# Mutations in a nanobody designed against a nucleotidyltransferase domain

The chemical problem at this site is to satisfy exposed backbone, hydrophobic side chains and positive charges with one binding surface. The target, a polymerase beta nucleotidyltransferase domain-containing protein, presents all three where its N-terminal loop and first helix lie beside its C-terminal strand.

Target sequence: MVQIEKQDLLILRSILGKYPYKFYAYGSRIKGNAKKFSDLDLCIMDDINYEVLLKIREALDESDISIHIDIKRWNIDMNEDFRSLIKNDLILFH

Starting nanobody: QVQLVESGGGLVQAGGSLRLSCAASGNIDDALIWGWYRQTPGSQRELVATIDAEDLDSAGNTNYVDSVKGRFTISGDNAKNTVYLQMSSLKPEDTAVYYCNLLLYEEDLNAIEQYWGQGTQVTVSS

Predicted structure:
Amino acid sequence: MVQIEKQDLLILRSILGKYPYKFYAYGSRIKGNAKKFSDLDLCIMDDINYEVLLKIREALDESDISIHIDIKRWNIDMNEDFRSLIKNDLILFH
Amino acid sequence: QVQLVESGGGLVQAGGSLRLSCAASGNIDDALIWGWYRQTPGSQRELVATIDAEDLDSAGNTNYVDSVKGRFTISGDNAKNTVYLQMSSLKPEDTAVYYCNLLLYEEDLNAIEQYWGQGTQVTVSS
Repeated sequence: MVQIEKQDLLILRSILGKYPYKFYAYGSRIKGNAKKFSDLDLCIMDDINYEVLLKIREALDESDISIHIDIKRWNIDMNEDFRSLIKNDLILFH
Repeated sequence: QVQLVESGGGLVQAGGSLRLSCAASGNIDDALIWGWYRQTPGSQRELVATIDAEDLDSAGNTNYVDSVKGRFTISGDNAKNTVYLQMSSLKPEDTAVYYCNLLLYEEDLNAIEQYWGQGTQVTVSS
């Protein structure tokens, strides 16, 4: 499961849906033990231009989403040991 | 409770075709994304194709892994709560167990739930 309030999900999907990237969820919200305001952790395995990633982050920061959305690039922002730990637990989010 | 049932796998010669089906039972009104994944022994389950649930009748927003582009097509039928994977020009490296996946928003849980089928074997002989 990915723990998220419906209003936040709708806003998030409207923003992410403008882009052709696949977003995967990991972290506390997929394990069923997320605190109400903890981050939603997403990663992108697709190649993405860093300037486009900054635009996505800015759109999320300026939105009415009630939680912080953390987005990392799988191959650039995440080390190999961490990728190996979470590889089997990723959930396609969008 | 949602259940997914795949069918259509089997043994086929290289260059051949197969069509996989996945039917959902239960209430899927809040479905978000249908997907097909595949897995070989000793490897991670990998994404093959997705389609947004709202586009199931219209060939809308789809995604494919590069290795299957031009050969595989995901589609569906909302009236039957069913998604399909048409596989053409099959190669031995397409041999895997294929799994259907559905992401569904469960309002009682305030969560996206992930549902998996049991898998259907596809074997492509050279």

All structures and outcomes are computed predictions, untested by experiment. Numbering is sequential along each chain and follows no antibody scheme. Each candidate mutates the incumbent, the best design so far, and residues belong to the nanobody unless labelled as the target's.

## L32F+I112T

L32 in CDR1 rests against target R13. I112 in CDR3 forms a backbone hydrogen bond with target V2 and packs against target V2, I4, L9 and F93. Against the starting design, predicted binding is far inferior. No reliable pose emerges, possibly because the smaller, polar threonine covers that hydrophobic cluster poorly, although L32F may contribute.

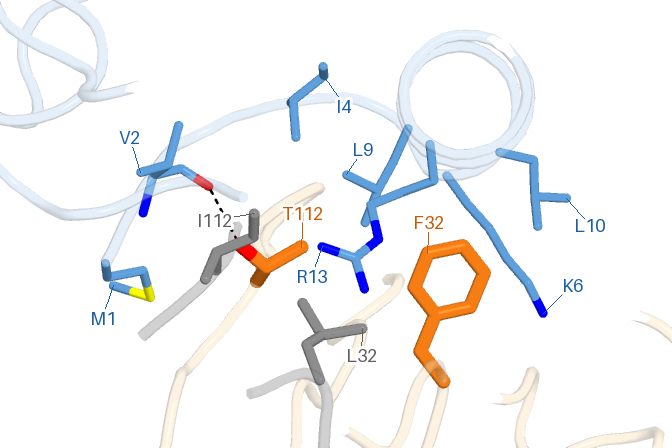
L32F and I112T are shown near target V2, I4, L9 and R13, with old side chains gray, new ones orange and target residues blue. These views use one predicted model apiece and draw its polar contacts as dashes; only those that persist from model to model count as bonds in the text.

## L32P+A111L+Q114M

L32 contacts target R13, while A111 and Q114 in CDR3 touch target M1 and I91, respectively. The mutations appear to impair modelled binding severely. The nanobody cannot be placed with confidence. Proline may distort CDR1, but the three effects are inseparable.

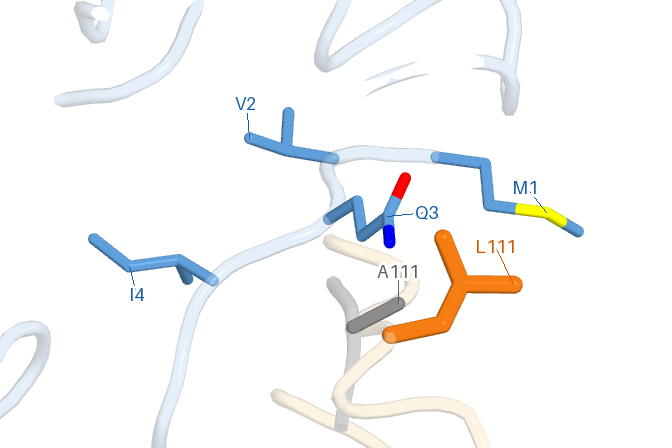
A111L is shown beside target M1, V2 and Q3.

## E107A+A111V

E107 in CDR3 forms a salt bridge with target K6, and A111 touches target M1. The variant loses predicted affinity. A107 makes no stable contact, whereas V111 reaches target M1 and Q3. The added packing probably fails to repay the lost charge pair.

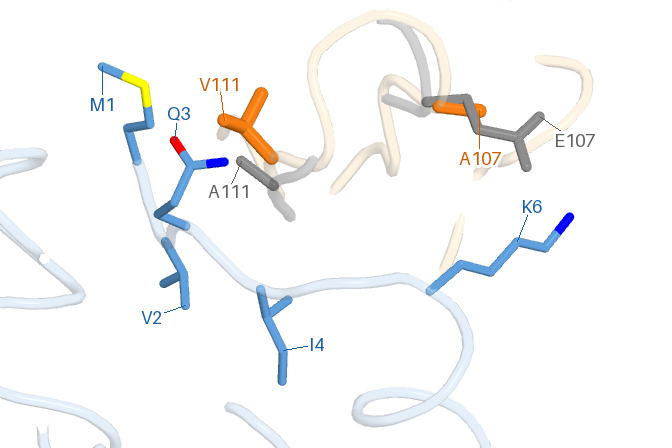
E107A and A111V are shown with target M1, Q3 and K6.

## L103M+N110I+E113R

Within CDR3, L103 grazes target I91 and L92, N110 hydrogen-bonds backbone to backbone with target I4, and E113 contacts target M1. Compared with the incumbent, predicted binding is superior. M103 packs against target L92, I110 keeps the backbone bond and adds contact with target E5, and R113 only brushes target M1. Flexible methionine and branched isoleucine plausibly improve the packing, though neither is tested alone. All three mutations are carried forward.

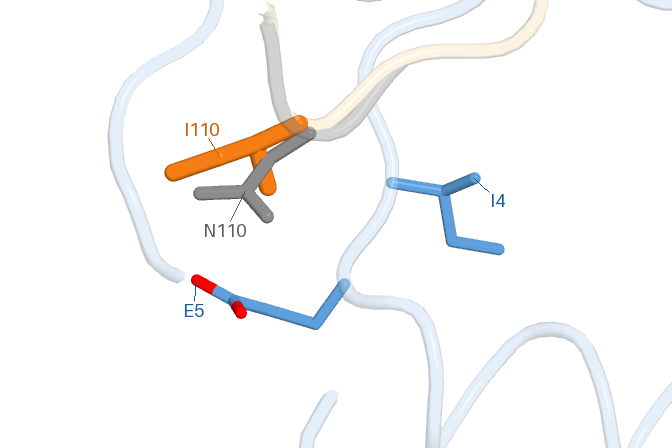
N110I is shown beside target I4 and E5.

## Y105M+I110L+I112K

Y105 in CDR3 hydrogen-bonds to the backbone of target I4 and K6, packing against both and target L9. I110 contacts target I4 and E5, and I112 covers the hydrophobic cluster. The combination appears to weaken modelled binding greatly. No dependable pose remains. Methionine lacks the tyrosine hydroxyl and lysine brings charge to a nonpolar patch, so either could be responsible.

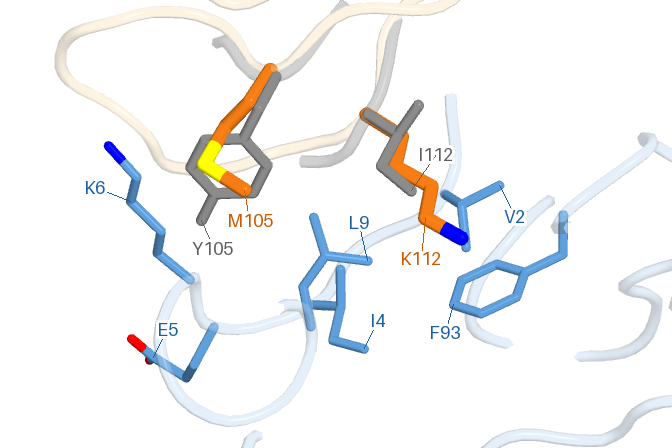
Y105M and I112K are overlaid on the earlier pose, near target V2, I4, K6 and F93.

## D52Q+I110V

D52 in CDR2 only skims target R13, while I110 holds the backbone of target I4 and touches target E5. The variant gains predicted affinity. Q52 hydrogen-bonds to target R13, and V110 preserves both contacts of isoleucine. The longer glutamine may reach an arginine that aspartate, despite its complementary charge, hardly engages, but valine could share the credit. Both mutations join the incumbent.

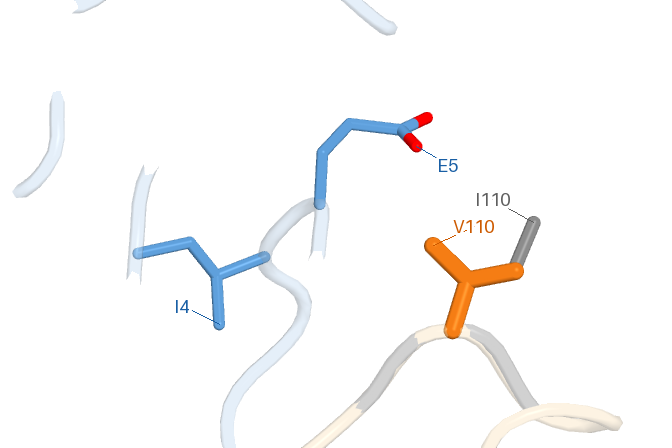
I110V is shown next to target I4 and E5.

## L32G+I33V+A111V

L32 meets target R13, its CDR1 neighbour I33 lies against target L92 and H94, and A111 touches target M1. Set against the incumbent, the candidate is computed to bind far worse. Its placement is uncertain. Because an earlier candidate retains a pose with A111V, suspicion falls on the shortened CDR1 side chains.

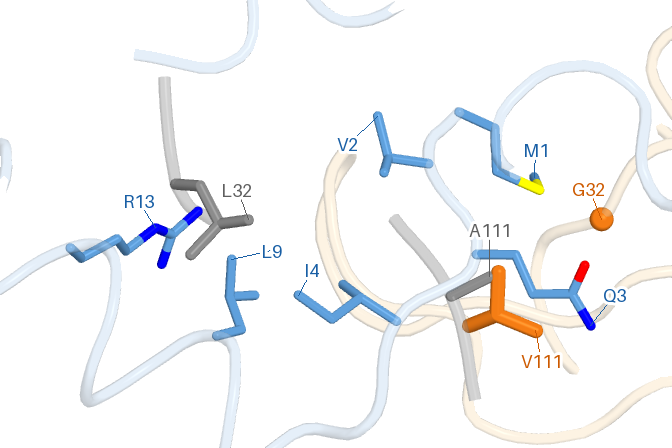
L32G and A111V are shown with target M1, Q3, L9 and R13.

## Y105G+V110I

Y105 engages target I4, K6 and L9, and V110 contacts target I4 and E5. The pair appears to damage modelled binding severely. No credible complex results. Isoleucine at 110 serves in a previous incumbent, so removal of the tyrosine side chain is the likelier cause.

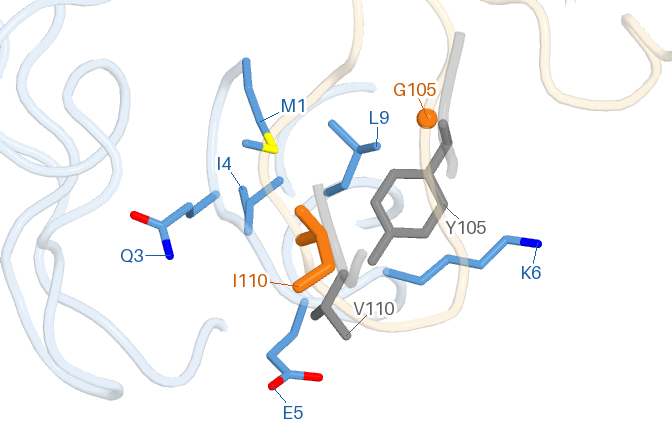
Y105G and V110I are overlaid on the earlier pose, beside target I4, E5, K6 and L9.

## M103L+V110N

These mutations restore two starting residues, where M103 packs against target L92 and V110 contacts target I4 and E5. The variant loses computed affinity. L103 merely grazes target I91, L92 and F93, and N110 keeps the backbone bond but loses target E5. This supports a packing benefit from M103, V110 or both.

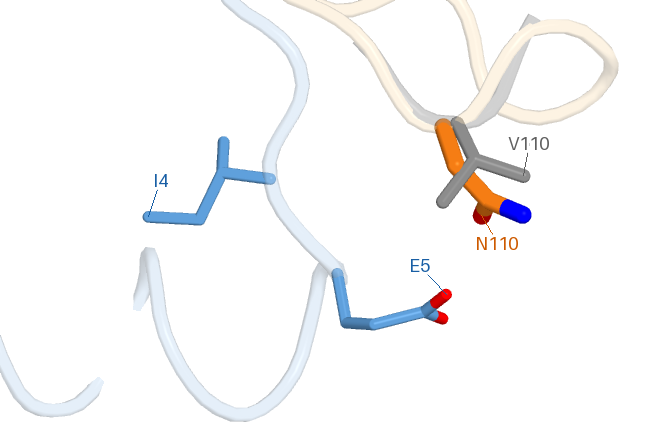
V110N is shown beside target I4 and E5.

## I33G+E107D+V110P

I33 contacts target L92 and H94, E107 pairs with target K6, and V110 bonds to the backbone of target I4. Predicted binding falls far below the incumbent's. The pose is unresolved. Each change is a plausible liability: glycine removes packing, aspartate shortens the acid's reach, and proline eliminates a backbone NH.

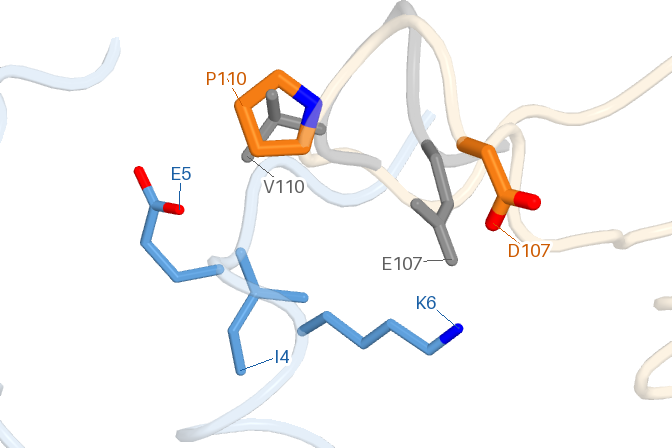
E107D and V110P are shown near target I4, E5 and K6.

## I33A+M103L+A111S

I33 and M103 both pack against target L92, I33 also meets target H94, and A111 touches target M1. The mutations appear to impair modelled binding greatly. A33 has no persistent contact and L103 only brushes target L92 and F93, while S111 still reaches target M1. Thinner coverage of the target's C-terminal strand is the probable cost.

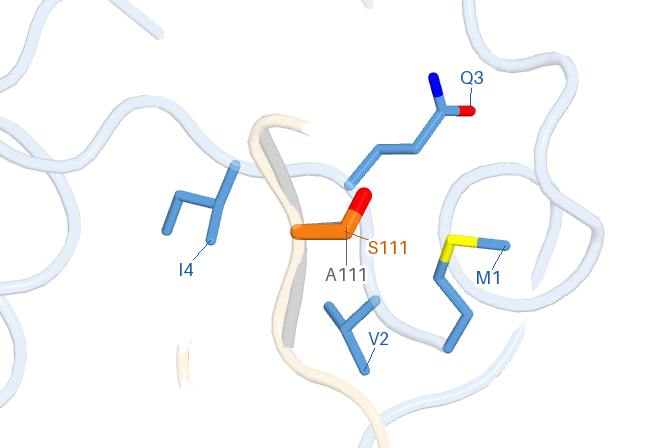
A111S is shown alongside target M1, V2 and Q3.

## L32R+Y105F+I112L

L32 lies against target R13, Y105 bonds to the backbone of target I4 and K6, and I112 covers the hydrophobic cluster. The variant loses much of its predicted affinity. No trustworthy pose is found. Repulsion between the arginines, the missing hydroxyl and leucine's different branching are all possible causes.

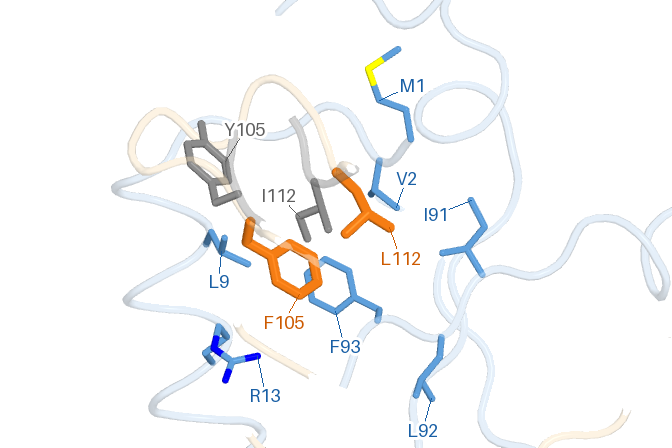
Y105F and I112L are overlaid on the earlier pose, near target V2, L9, R13 and F93.

## I33Y+Y105F

I33 packs against target L92 and H94, and Y105 contacts target I4, K6 and L9. Relative to the incumbent, predicted binding is far inferior. F105 retains the packing but loses the hydrogen bonds to the target backbone. Y33 packs against and hydrogen-bonds to target H94 but leaves target L92. At target R13, a salt bridge from E54 replaces the hydrogen bond from Q52. The tyrosine hydroxyl at 105 therefore seems important, although the changes around Y33 prevent a clean attribution.

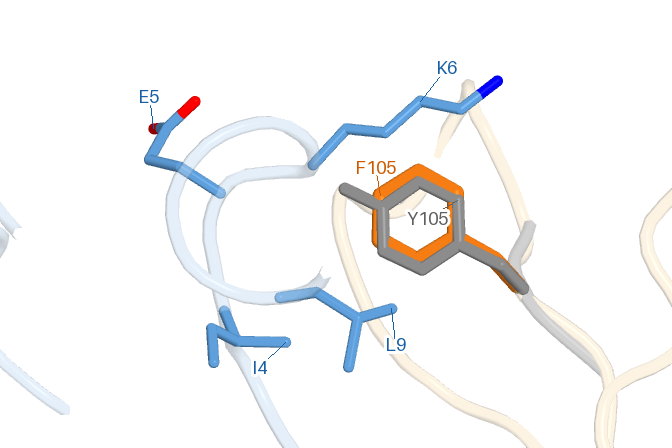
Y105F is shown with target I4, K6 and L9.

## L32D+Y105L+L109K

L32 contacts target R13, Y105 engages target I4, K6 and L9, and L109 in CDR3 rests on target M1. The combination appears to reduce modelled binding sharply. The nanobody has no well-defined position. Any attraction between aspartate and target R13 seems insufficient to offset losing the tyrosine and two leucine contacts.

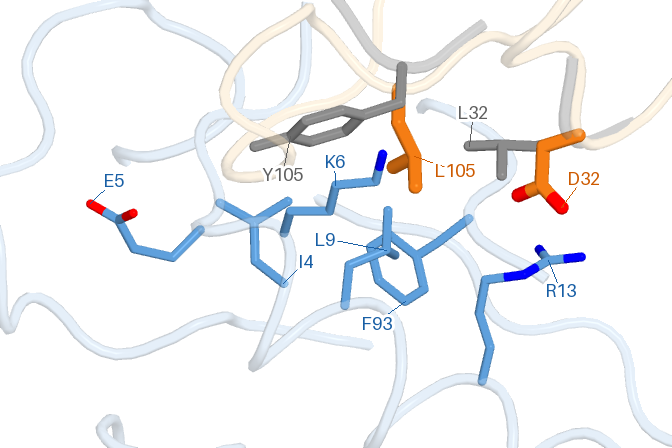
L32D and Y105L are overlaid on the earlier pose, near target I4, K6, L9 and R13.

## T50S+Y105V

T50 in CDR2 packs against target L92, and Y105 reaches the backbone of target I4 and K6. The variant suffers a large loss of predicted affinity. No reliable pose is obtained. Valine cannot supply the side-chain hydrogen bonds, and serine lacks a methyl group that may help cover target L92.

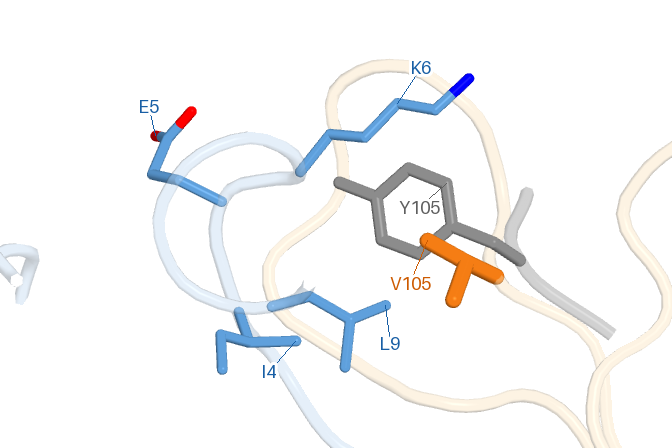
Y105V is overlaid on the earlier pose, beside target I4, K6 and L9.

## L32Y+E107K

L32 touches target R13, and E107 forms the salt bridge with target K6. Compared with the incumbent, computed binding is much poorer. The binding mode is undetermined. Charge reversal probably turns attraction to target K6 into repulsion, and the bulkier Y32 may add strain.

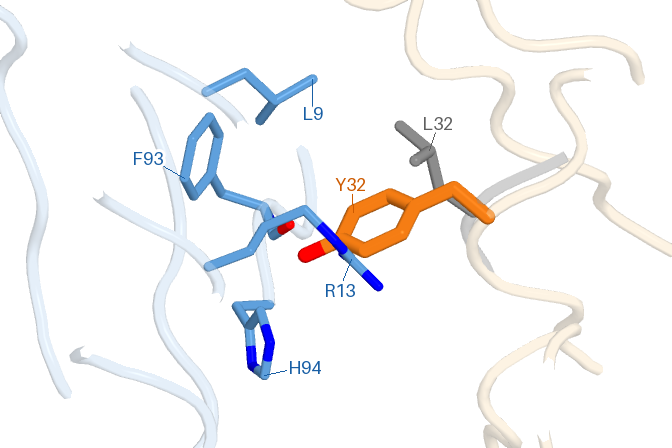
L32Y is overlaid on the earlier pose, near target L9, R13, F93 and H94.

## Q52T+Y105F+L109Y

Q52 hydrogen-bonds to target R13, Y105 does so to the backbone of target I4 and K6, and L109 touches target M1. The mutations appear to impair modelled binding severely. The complex is not confidently predicted. Threonine's shorter reach and phenylalanine's missing hydroxyl may remove polar anchors at two separate points.

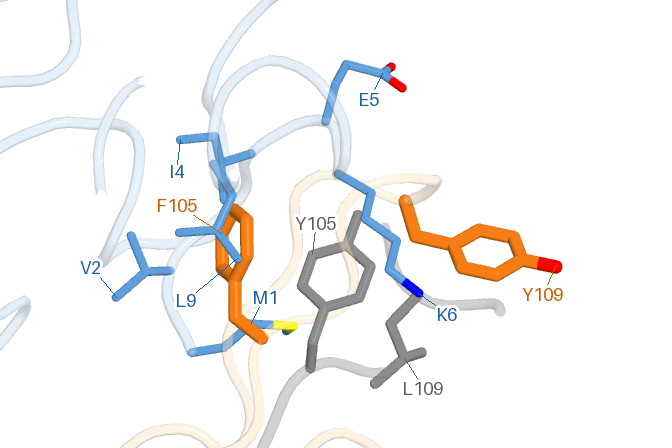
Y105F and L109Y are overlaid on the earlier pose, with target M1, I4, K6 and L9.

## Y105M+V110Y

Y105 and V110 both hydrogen-bond to the backbone of target I4, and they pack against target K6 and E5, respectively. The variant's predicted affinity drops steeply. No convincing pose remains, suggesting that a tyrosine at 110 cannot substitute for the one at 105.

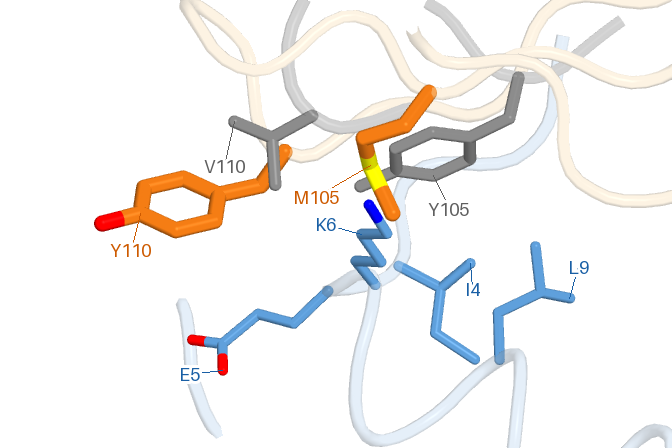
Y105M and V110Y are shown near target I4, E5, K6 and L9.

## I33L+T50I+A111L

I33 and T50 both contact target L92, I33 also meets target H94, and A111 touches target M1. Against the incumbent, predicted binding is far inferior. No pose is secure enough to explain the loss through contacts. All three replacements are hydrophobic, which suggests that shape matters as well as nonpolar character.

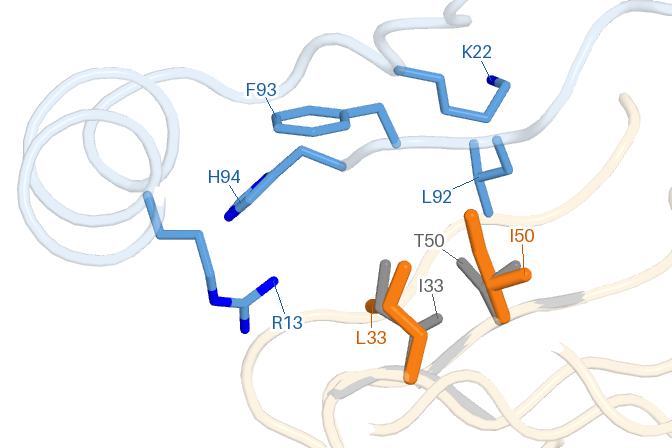
I33L and T50I are overlaid on the earlier pose, near target K22, L92 and H94.

## The resulting design

The best design carries D52Q+L103M+N110V+E113R. Its interface is confidently modelled, and its predicted binding is far better than that of the starting nanobody.

Final sequence: QVQLVESGGGLVQAGGSLRLSCAASGNIDDALIWGWYRQTPGSQRELVATIQAEDLDSAGNTNYVDSVKGRFTISGDNAKNTVYLQMSSLKPEDTAVYYCNLMLYEEDLVAIRQYWGQGTQVTVSS

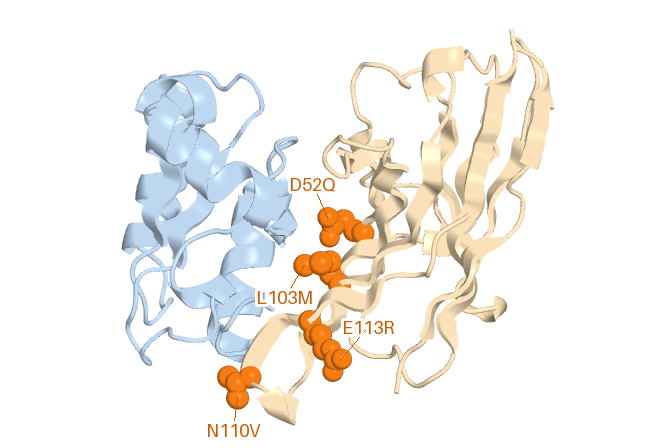
The final complex is shown with the target pale blue, the nanobody pale orange and the side chains that differ from the start as orange spheres.

## What the target wants from a binder

The predictions favor a CDR3 that follows the target's N-terminal segment, with backbone hydrogen bonds from position 110 to target I4 and from 112 to target V2. They favor tyrosine at 105, combining ring packing with hydrogen bonds to the target backbone, and isoleucine at 112 against target V2, I4, L9 and F93. Valine or isoleucine at 110 adds contact with target E5, while L109 and A111 cover target M1.

Along the target's C-terminal strand, the favored arrangement places I33, T50 and M103 around target L92, with Q114 against target I91. Target K6 suits acidic partners, E107 and, in the final model, D30. Target R13 is met by packing from L32 and a hydrogen bond from Q52. The framework adds Q44 against target K87 and N88, and L47 and N63 against target K22.

The predictions disfavor removing or reversing the charge at 107 and replacing L32, I33, Y105 or I112, even with similar residues. Every candidate that alters one of those four fares far worse, but each carries several mutations, so the contribution of any single position remains an inference.